Student: The target is Major surface protein 3: MREESSPGGQSSSPGARGERPDVDHLDAALNHVDTQLSSGHIAAGAAKGILYSLIETLGALVGDPDLPDHARSGYEGLLETARALRARLGK

The starting nanobody, numbered sequentially along its chain, is: QVQLQESGGGLVQPGGSLRLSCAASGSISSIYSIGWYRQVPGKERELVATIILENITIFADSARGRFTISRGNAKNTVYLQMNNLKPEDTAVYYCWSLVESGGLTRTWGQGTQVTVSS

The predicted pose of the binder on its target:
């Protein structure tokens, strides 16, 4: 039997294509890092490297002046989450 | 020391295609991300596409649907396939990486010129 947790929040515009697919992928990556770190399956140094990659990528996406406003708010929220998680790893 | 070597740039007509390659070398124990930025003179570098870890591909809106990014058989190589090129894609394209090499190491390539002109 195939097991999956695909149901999530619903878009208010059913059928829209390409709406925020990268936000969902980046959110999943952040949740994966958080889970692996909390369970001890990943070392703090490796978690740091992954978080720096996400922060660099999110920063580049947010910094694009041509980015539509609706995409920007999603990436900005994820960027704040990534920075908060990095801060919890300590400096 | 980590080095990035790009290839595949050139002159192409609108609607054409190019494939860029980037090979990472040096003492690399892990690649956290590897991908492409581009820069038009007088503007800041902007993201084109990146692969985070092994399988998370992220594209800037300007590249989505026209470009693809993939890793080569050797994990230290990344390709950017650029299709349906437009004059607005004219820029210097830089490979970029964030790797583990005795510490968190960020490296830029030297850049390769892509020119889209009739």
């Amino acid at each position: 039997m195939r097991e999956e947790s695909s149901p999530g929040g619903q878009s208010s515009s059913p059928g829209a294509r390409g709406e925020r697919p990268d936000v969902d992928h980046l959110d999943a990556a952040l949740n994966h890092v958080d889970t692996q770190l909390s369970s001890g399956h990943i070392a703090a140094g490796a978690a740091k490297g992954i978080l720096y990659s996400l922060i660099e990528t999110l920063g580049a996406l947010v910094g694009d002046p041509d980015l539509p406003d609706h995409a920007r708010s999603g990436y900005e929220g994820l960027l704040e989450t990534a920075r908060a998680l990095r801060a919890r790893l300590g400096k | 020391q980590v080095q990035l070597q790009e290839s595949g740039g050139g002159l192409v007509q609108p609607g054409g295609s190019l494939r860029l390659s980037c090979a990472a070398s040096g003492s690399i124990s892990s690649i956290y991300s590897i991908g492409w930025y581009r820069q038009v003179p007088g503007k800041e570098r902007e993201l084109v596409a990146t692969i985070i870890l092994e399988n998370i591909t992220i594209f800037a809106d300007s590249a989505r649907g026209r470009f693809t990014i993939s890793r080569g058989n050797a994990k230290n190589t990344v390709y950017l396939q650029m299709n349906n090129l437009k004059p607005e894609d004219t820029a210097v394209y830089y490979c970029w990486s964030l790797v583990e090499s005795g510490g968190l190491t960020r490296t830029w390539g030297q850049g390769t010129q892509v020119t889209v002109s009739s």

Tutor: All structures and outcomes here are expectations from a predictive model, and real binding may differ.

Student: What does Arg106→Gln do? This CDR3 arginine only grazes the target's Glu56.

Tutor: The modelled interface deteriorates sharply, with no reliable pose. So faint a contact does little to explain the loss.

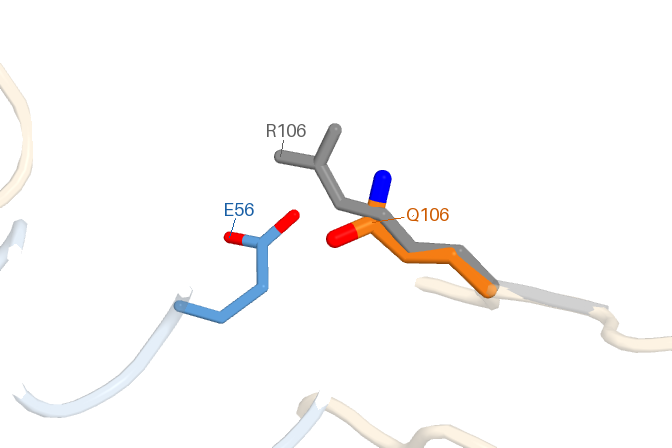
Arg106→Gln near the target's Glu56, with the old side chain gray, the new one orange and target residues blue. The close-ups each come from a single predicted structure, whose polar contacts are dashed; the discussion ignores those that don't recur across predictions.

Student: And Leu104→Asn, where CDR3 rests against the target's Tyr52?

Tutor: Predicted affinity falls steeply, and the nanobody finds no convincing placement. A polar amide probably covers that aromatic ring less well than leucine does.

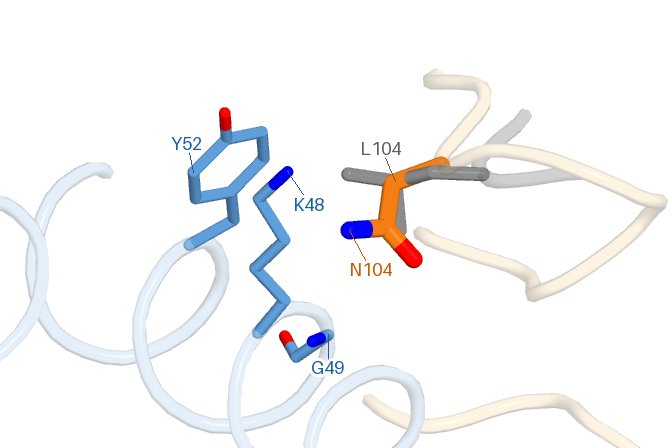
Leu104→Asn with the target's Lys48, Gly49 and Tyr52.

Student: Take Ser33→Tyr/Leu104→Val. The CDR1 serine hydrogen-bonds to the target's Ser53, and the leucine meets its Tyr52.

Tutor: The pair is computed to be very unfavorable, leaving the pose uncertain. Tyrosine may crowd the serine's site, or valine may not reach the ring.

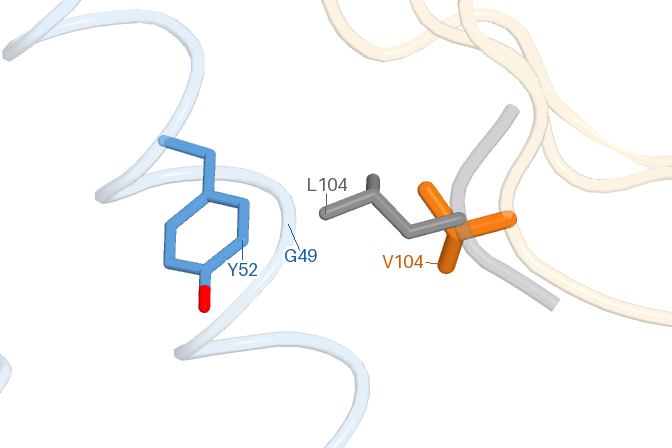
Leu104→Val with the target's Gly49 and Tyr52.

Student: Tyr32 in CDR1 lies against the target's Ala46, Gly49 and Ile50. How does Tyr32→Phe fare?

Tutor: The predicted effect is strongly negative, with no dependable complex. The missing hydroxyl may matter, although no hydrogen bond to the target accounts for that.

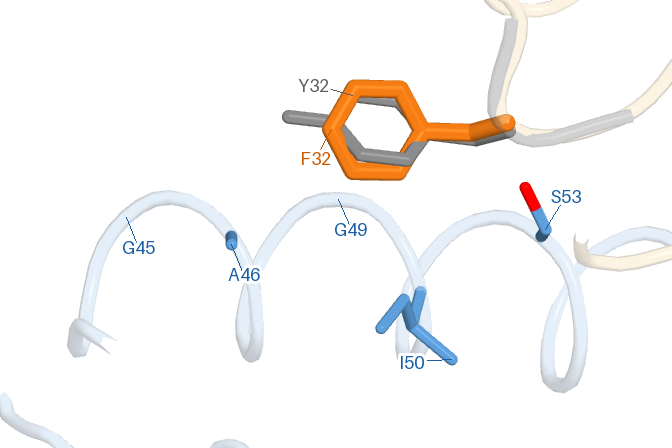
Tyr32→Phe with the target's Gly45, Ala46, Gly49, Ile50 and Ser53.

Student: What about Leu53→Ile, at a CDR2 position touching the target's Ile50?

Tutor: Predicted affinity is essentially unchanged, so the starting design remains the current lead. Isoleucine keeps the contact, as suits an exchange between similarly sized hydrophobic residues.

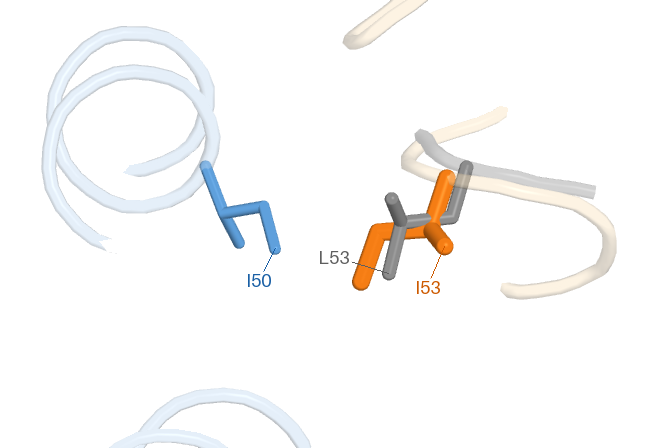
Leu53→Ile beside the target's Ile50.

Student: Leu98 in CDR3 sits against the target's Tyr52 and Ser53. What happens with Leu98→Asn?

Tutor: The modelled interface improves, and this mutant becomes the current lead. Asparagine still contacts Tyr52 and now hydrogen-bonds to Ser53. It likely helps by giving that serine's hydroxyl a partner, which leucine cannot do.

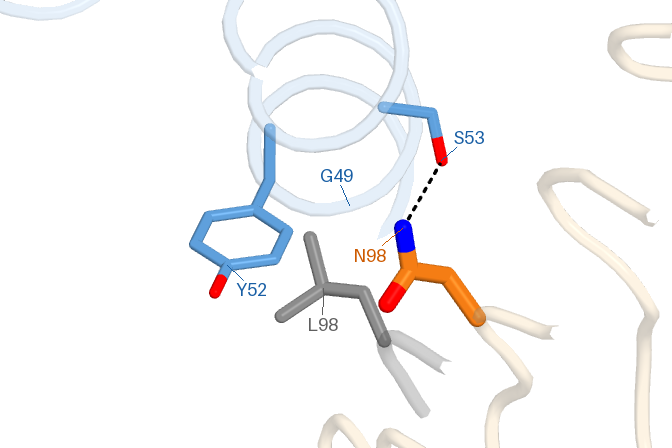
Leu98→Asn with the target's Gly49, Tyr52 and Ser53.

Student: From there, consider Thr57→Val/Asn98→Gln. The binder's Thr57, in CDR2, brushes the target's Asp22 and His25, while Asn98 has those Tyr52 and Ser53 contacts.

Tutor: Predicted affinity drops far below the current lead's, and no clear pose emerges. The longer glutamine might misplace the amide, but losing the threonine hydroxyl could also contribute.

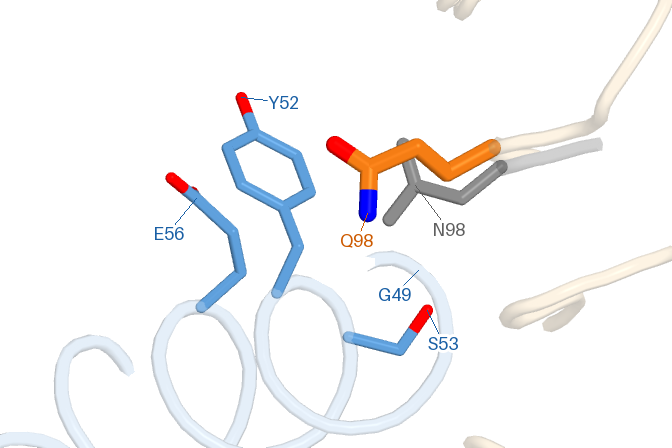
Asn98→Gln with the target's Gly49, Tyr52, Ser53 and Glu56.

Student: And Tyr32→Gly/Ile58→Gln? Tyr32 covers the target's Ala46, Gly49 and Ile50; Ile58 in CDR2 meets its Leu26, Thr57 and Leu61.

Tutor: This mutant is computed to be highly unfavorable and has no settled placement. Glycine removes the ring and glutamine brings polarity between two leucines, so either could be responsible.

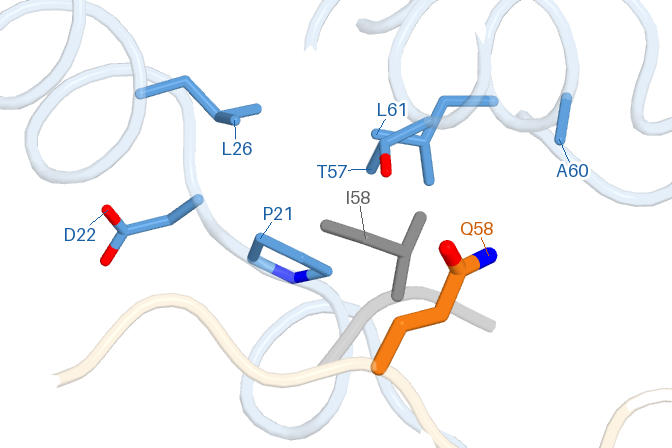
Ile58→Gln with the target's Pro21, Asp22, Leu26, Thr57, Ala60 and Leu61.

Student: How about Tyr32→Leu alone, over that same Ala46, Gly49 and Ile50 patch?

Tutor: The modelled interface deteriorates badly, with no trustworthy pose. As phenylalanine also suggests, hydrophobicity alone seems insufficient here.

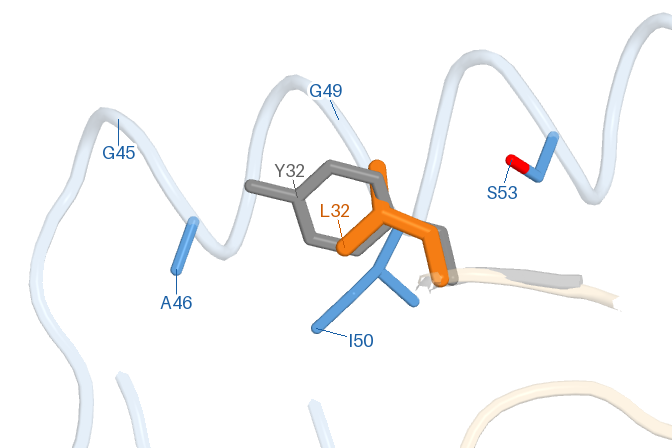
Tyr32→Leu with the target's Gly45, Ala46, Gly49, Ile50 and Ser53.

Student: What of Leu53→Ile/Arg106→Gln? Leu53 touches the target's Ile50, and in the current lead Arg106 both lies against and hydrogen-bonds to the target's Tyr52.

Tutor: Predicted affinity rises greatly, making this the current lead, with Asn98 retained. Ile53 still meets Ile50, and Gln106 stays against Tyr52 without the hydrogen bond. Elsewhere, the binder's Ile52 gains contact with the target's Thr57, Trp96 reaches Tyr52, and Asn98 adds a hydrogen bond to the target's Gly49 backbone.

The nanobody may be seating more snugly along the helix. In the starting design, one of these mutations was neutral and the other harmful, so the gain seems to depend on their combination, on Asn98, or on both.

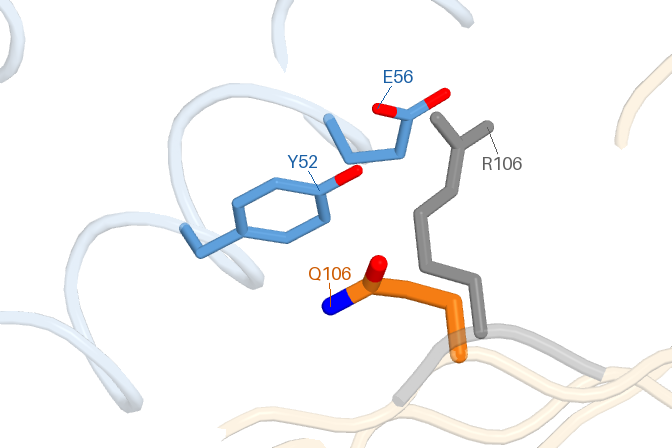
Arg106→Gln with the target's Tyr52 and Glu56.

Student: What does Ile53→Trp/Ile58→His do? Ile53 contacts the target's Ile50, and Ile58 its Asp22, Leu26, Thr57 and Leu61.

Tutor: The predicted effect is heavily negative. Tryptophan keeps Ile50 and adds the target's His32, Val33, Gln36 and Ile42, while histidine hydrogen-bonds to Asp22 but loses Leu26. The pose shifts, separating the binder's Leu47 from the target's Leu61 and breaking the backbone hydrogen bond from the binder's Phe59 to Asp22. The new contacts apparently do not make up for the displaced ones.

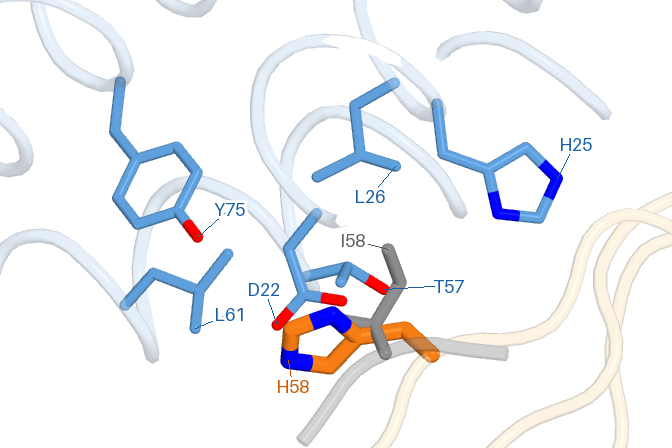
Ile58→His with the target's Asp22, His25, Leu26, Thr57, Leu61 and Tyr75.

Student: Consider Ile52→Glu/Ile53→Met in CDR2. Ile52 rests on the target's Leu54 and Thr57, and Ile53 on its Ile50.

Tutor: Predicted affinity falls a long way, and the placement becomes unreliable. Burying a charge against Leu54 is a plausible cause, though methionine's share is unknown.

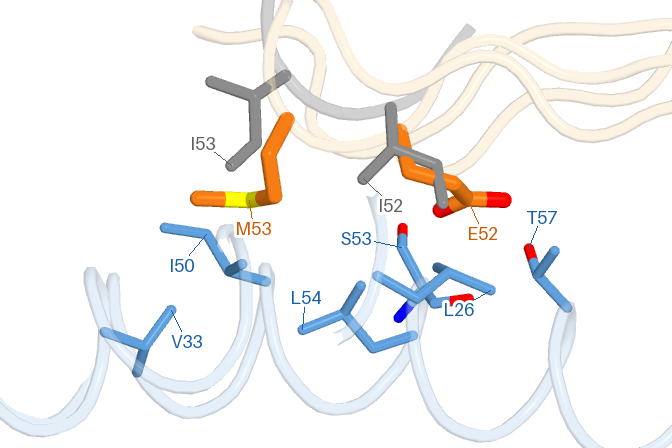
Ile52→Glu/Ile53→Met with the target's Leu26, Val33, Ile50, Ser53, Leu54 and Thr57.

Student: And Tyr32→Glu/Ile58→Leu? Tyr32 still covers the target's Ala46, Gly49 and Ile50, and Ile58 its Asp22, Leu26, Thr57 and Leu61.

Tutor: Together they are computed to be deeply unfavorable, yielding no credible pose. Glutamate seems ill suited to a nonpolar patch, and leucine's effect cannot be separated from it.

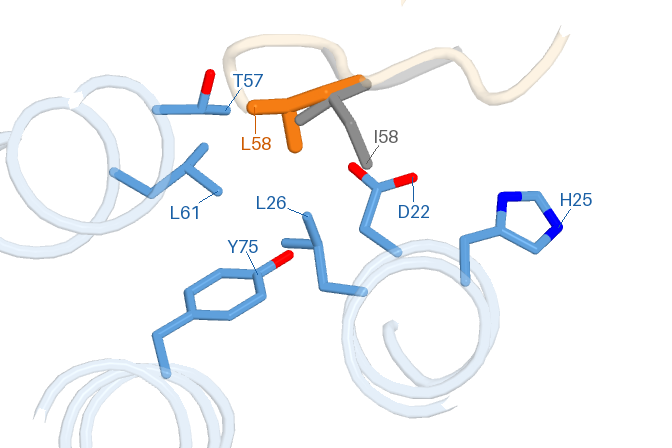
Ile58→Leu with the target's Asp22, His25, Leu26, Thr57, Leu61 and Tyr75.

Student: Gln106 leans on the target's Tyr52. What follows from Gln106→Asp?

Tutor: The modelled interface deteriorates severely, with no well-defined complex. Aspartate may be too short for the ring, and the target's nearby Glu56 could repel it.

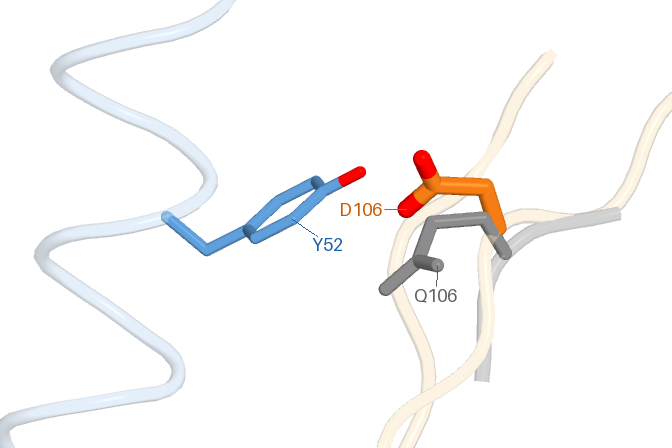
Gln106→Asp beside the target's Tyr52.

Student: How does Thr50→Asn/Phe59→Trp fare? In CDR2, Thr50 hardly reaches the target's Thr57, and Phe59 has its backbone hydrogen bond to the target's Asp22.

Tutor: There is a large fall in predicted affinity. Yet Asn50 hydrogen-bonds to Thr57, Trp59 keeps the backbone bond, and the binder's Ile52 picks up the target's Ser53. The binder's Trp96 does lose the target's Tyr52, which may matter, but the contacts do not fully explain the drop.

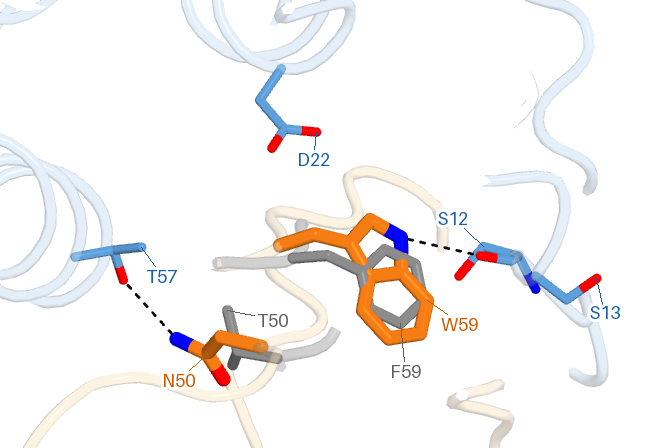
Thr50→Asn/Phe59→Trp with the target's Ser12, Ser13, Asp22 and Thr57.

Student: What about Phe59→Tyr/Trp96→Leu? Phe59 makes that bond to Asp22, and Trp96 in CDR3 lies against the target's Tyr52 and Glu56.

Tutor: The predicted effect is markedly negative. Tyr59 loses the bond and only skims the target's Pro21 and Leu61, Leu96 makes no lasting contact, and Asn98 loses its bond to the target's Gly49. Leucine may be too small to replace the indole, but both mutated sites loosen, so neither takes sole blame.

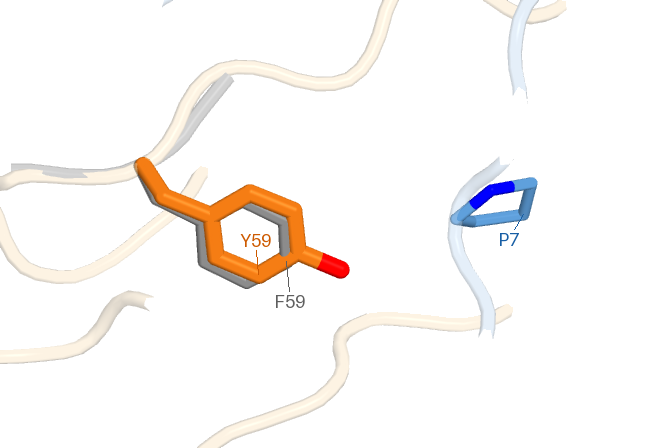
Phe59→Tyr with the target's Pro7.

Student: And Tyr32→Thr, again facing the target's Ala46, Gly49 and Ile50?

Tutor: Predicted affinity falls sharply, with no assured pose. A hydroxyl on a short side chain appears no substitute, so tyrosine's ring and polar tip may be needed together.

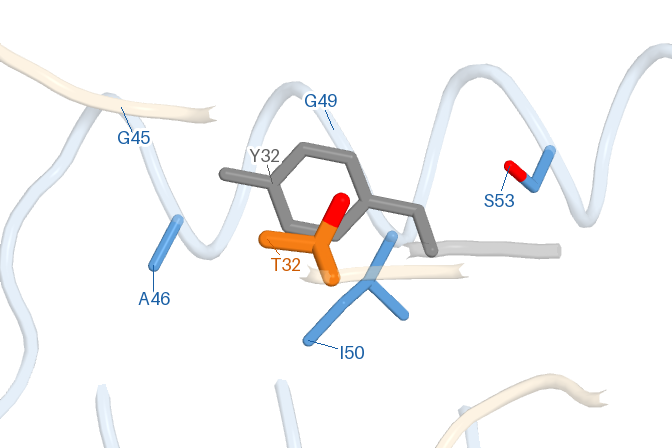
Tyr32→Thr with the target's Gly45, Ala46, Gly49, Ile50 and Ser53.

Student: Which design comes out best?

Tutor: Leu53→Ile/Leu98→Asn/Arg106→Gln is predicted to bind far better than the starting design, though its modelled interface is only moderately confident. Its sequence is: QVQLQESGGGLVQPGGSLRLSCAASGSISSIYSIGWYRQVPGKERELVATIIIENITIFADSARGRFTISRGNAKNTVYLQMNNLKPEDTAVYYCWSNVESGGLTQTWGQGTQVTVSS

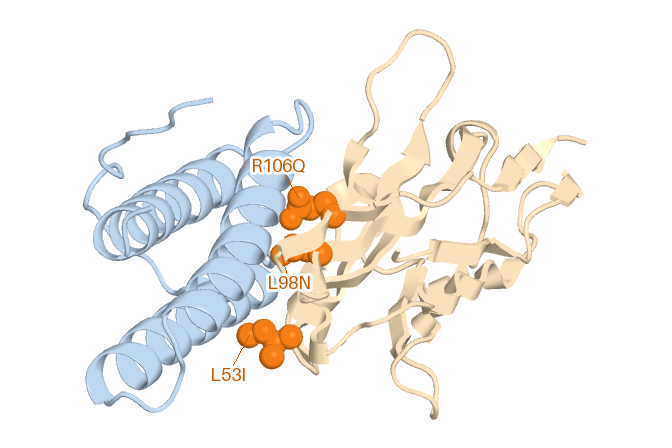
The whole final complex, with the target pale blue, the binder pale orange and the mutated side chains as orange spheres.

Student: So what does this target want from a binder?

Tutor: The predictions favor close coverage of the target's helical surface from Ala46 to Leu61. They prefer tyrosine at binder position 32, over Ala46, Gly49 and Ile50. Around the target's Tyr52 they favor the binder's Trp96, Leu104 and, alongside Ile53 and Asn98, a neutral Gln106. Small polar residues suit the target's Ser53: the binder's Ser33 and Asn98 both hydrogen-bond to it, and Asn98 also bonds to the Gly49 backbone.

The best model sets the binder's aliphatic Leu47, Ile52, Ile53 and Ile58 against the target's Ile50, Leu54, Leu26 and Leu61. It holds the target's Asp22 through the binder's Phe59 backbone and a salt bridge from framework Arg64.

The predictions argue against replacing Tyr32, or placing asparagine at binder position 104 or aspartate at 106. Less certainly, since those mutations come in pairs, they disfavor charged or polar groups on the hydrophobic patches and bulky additions to CDR2, even when new contacts appear.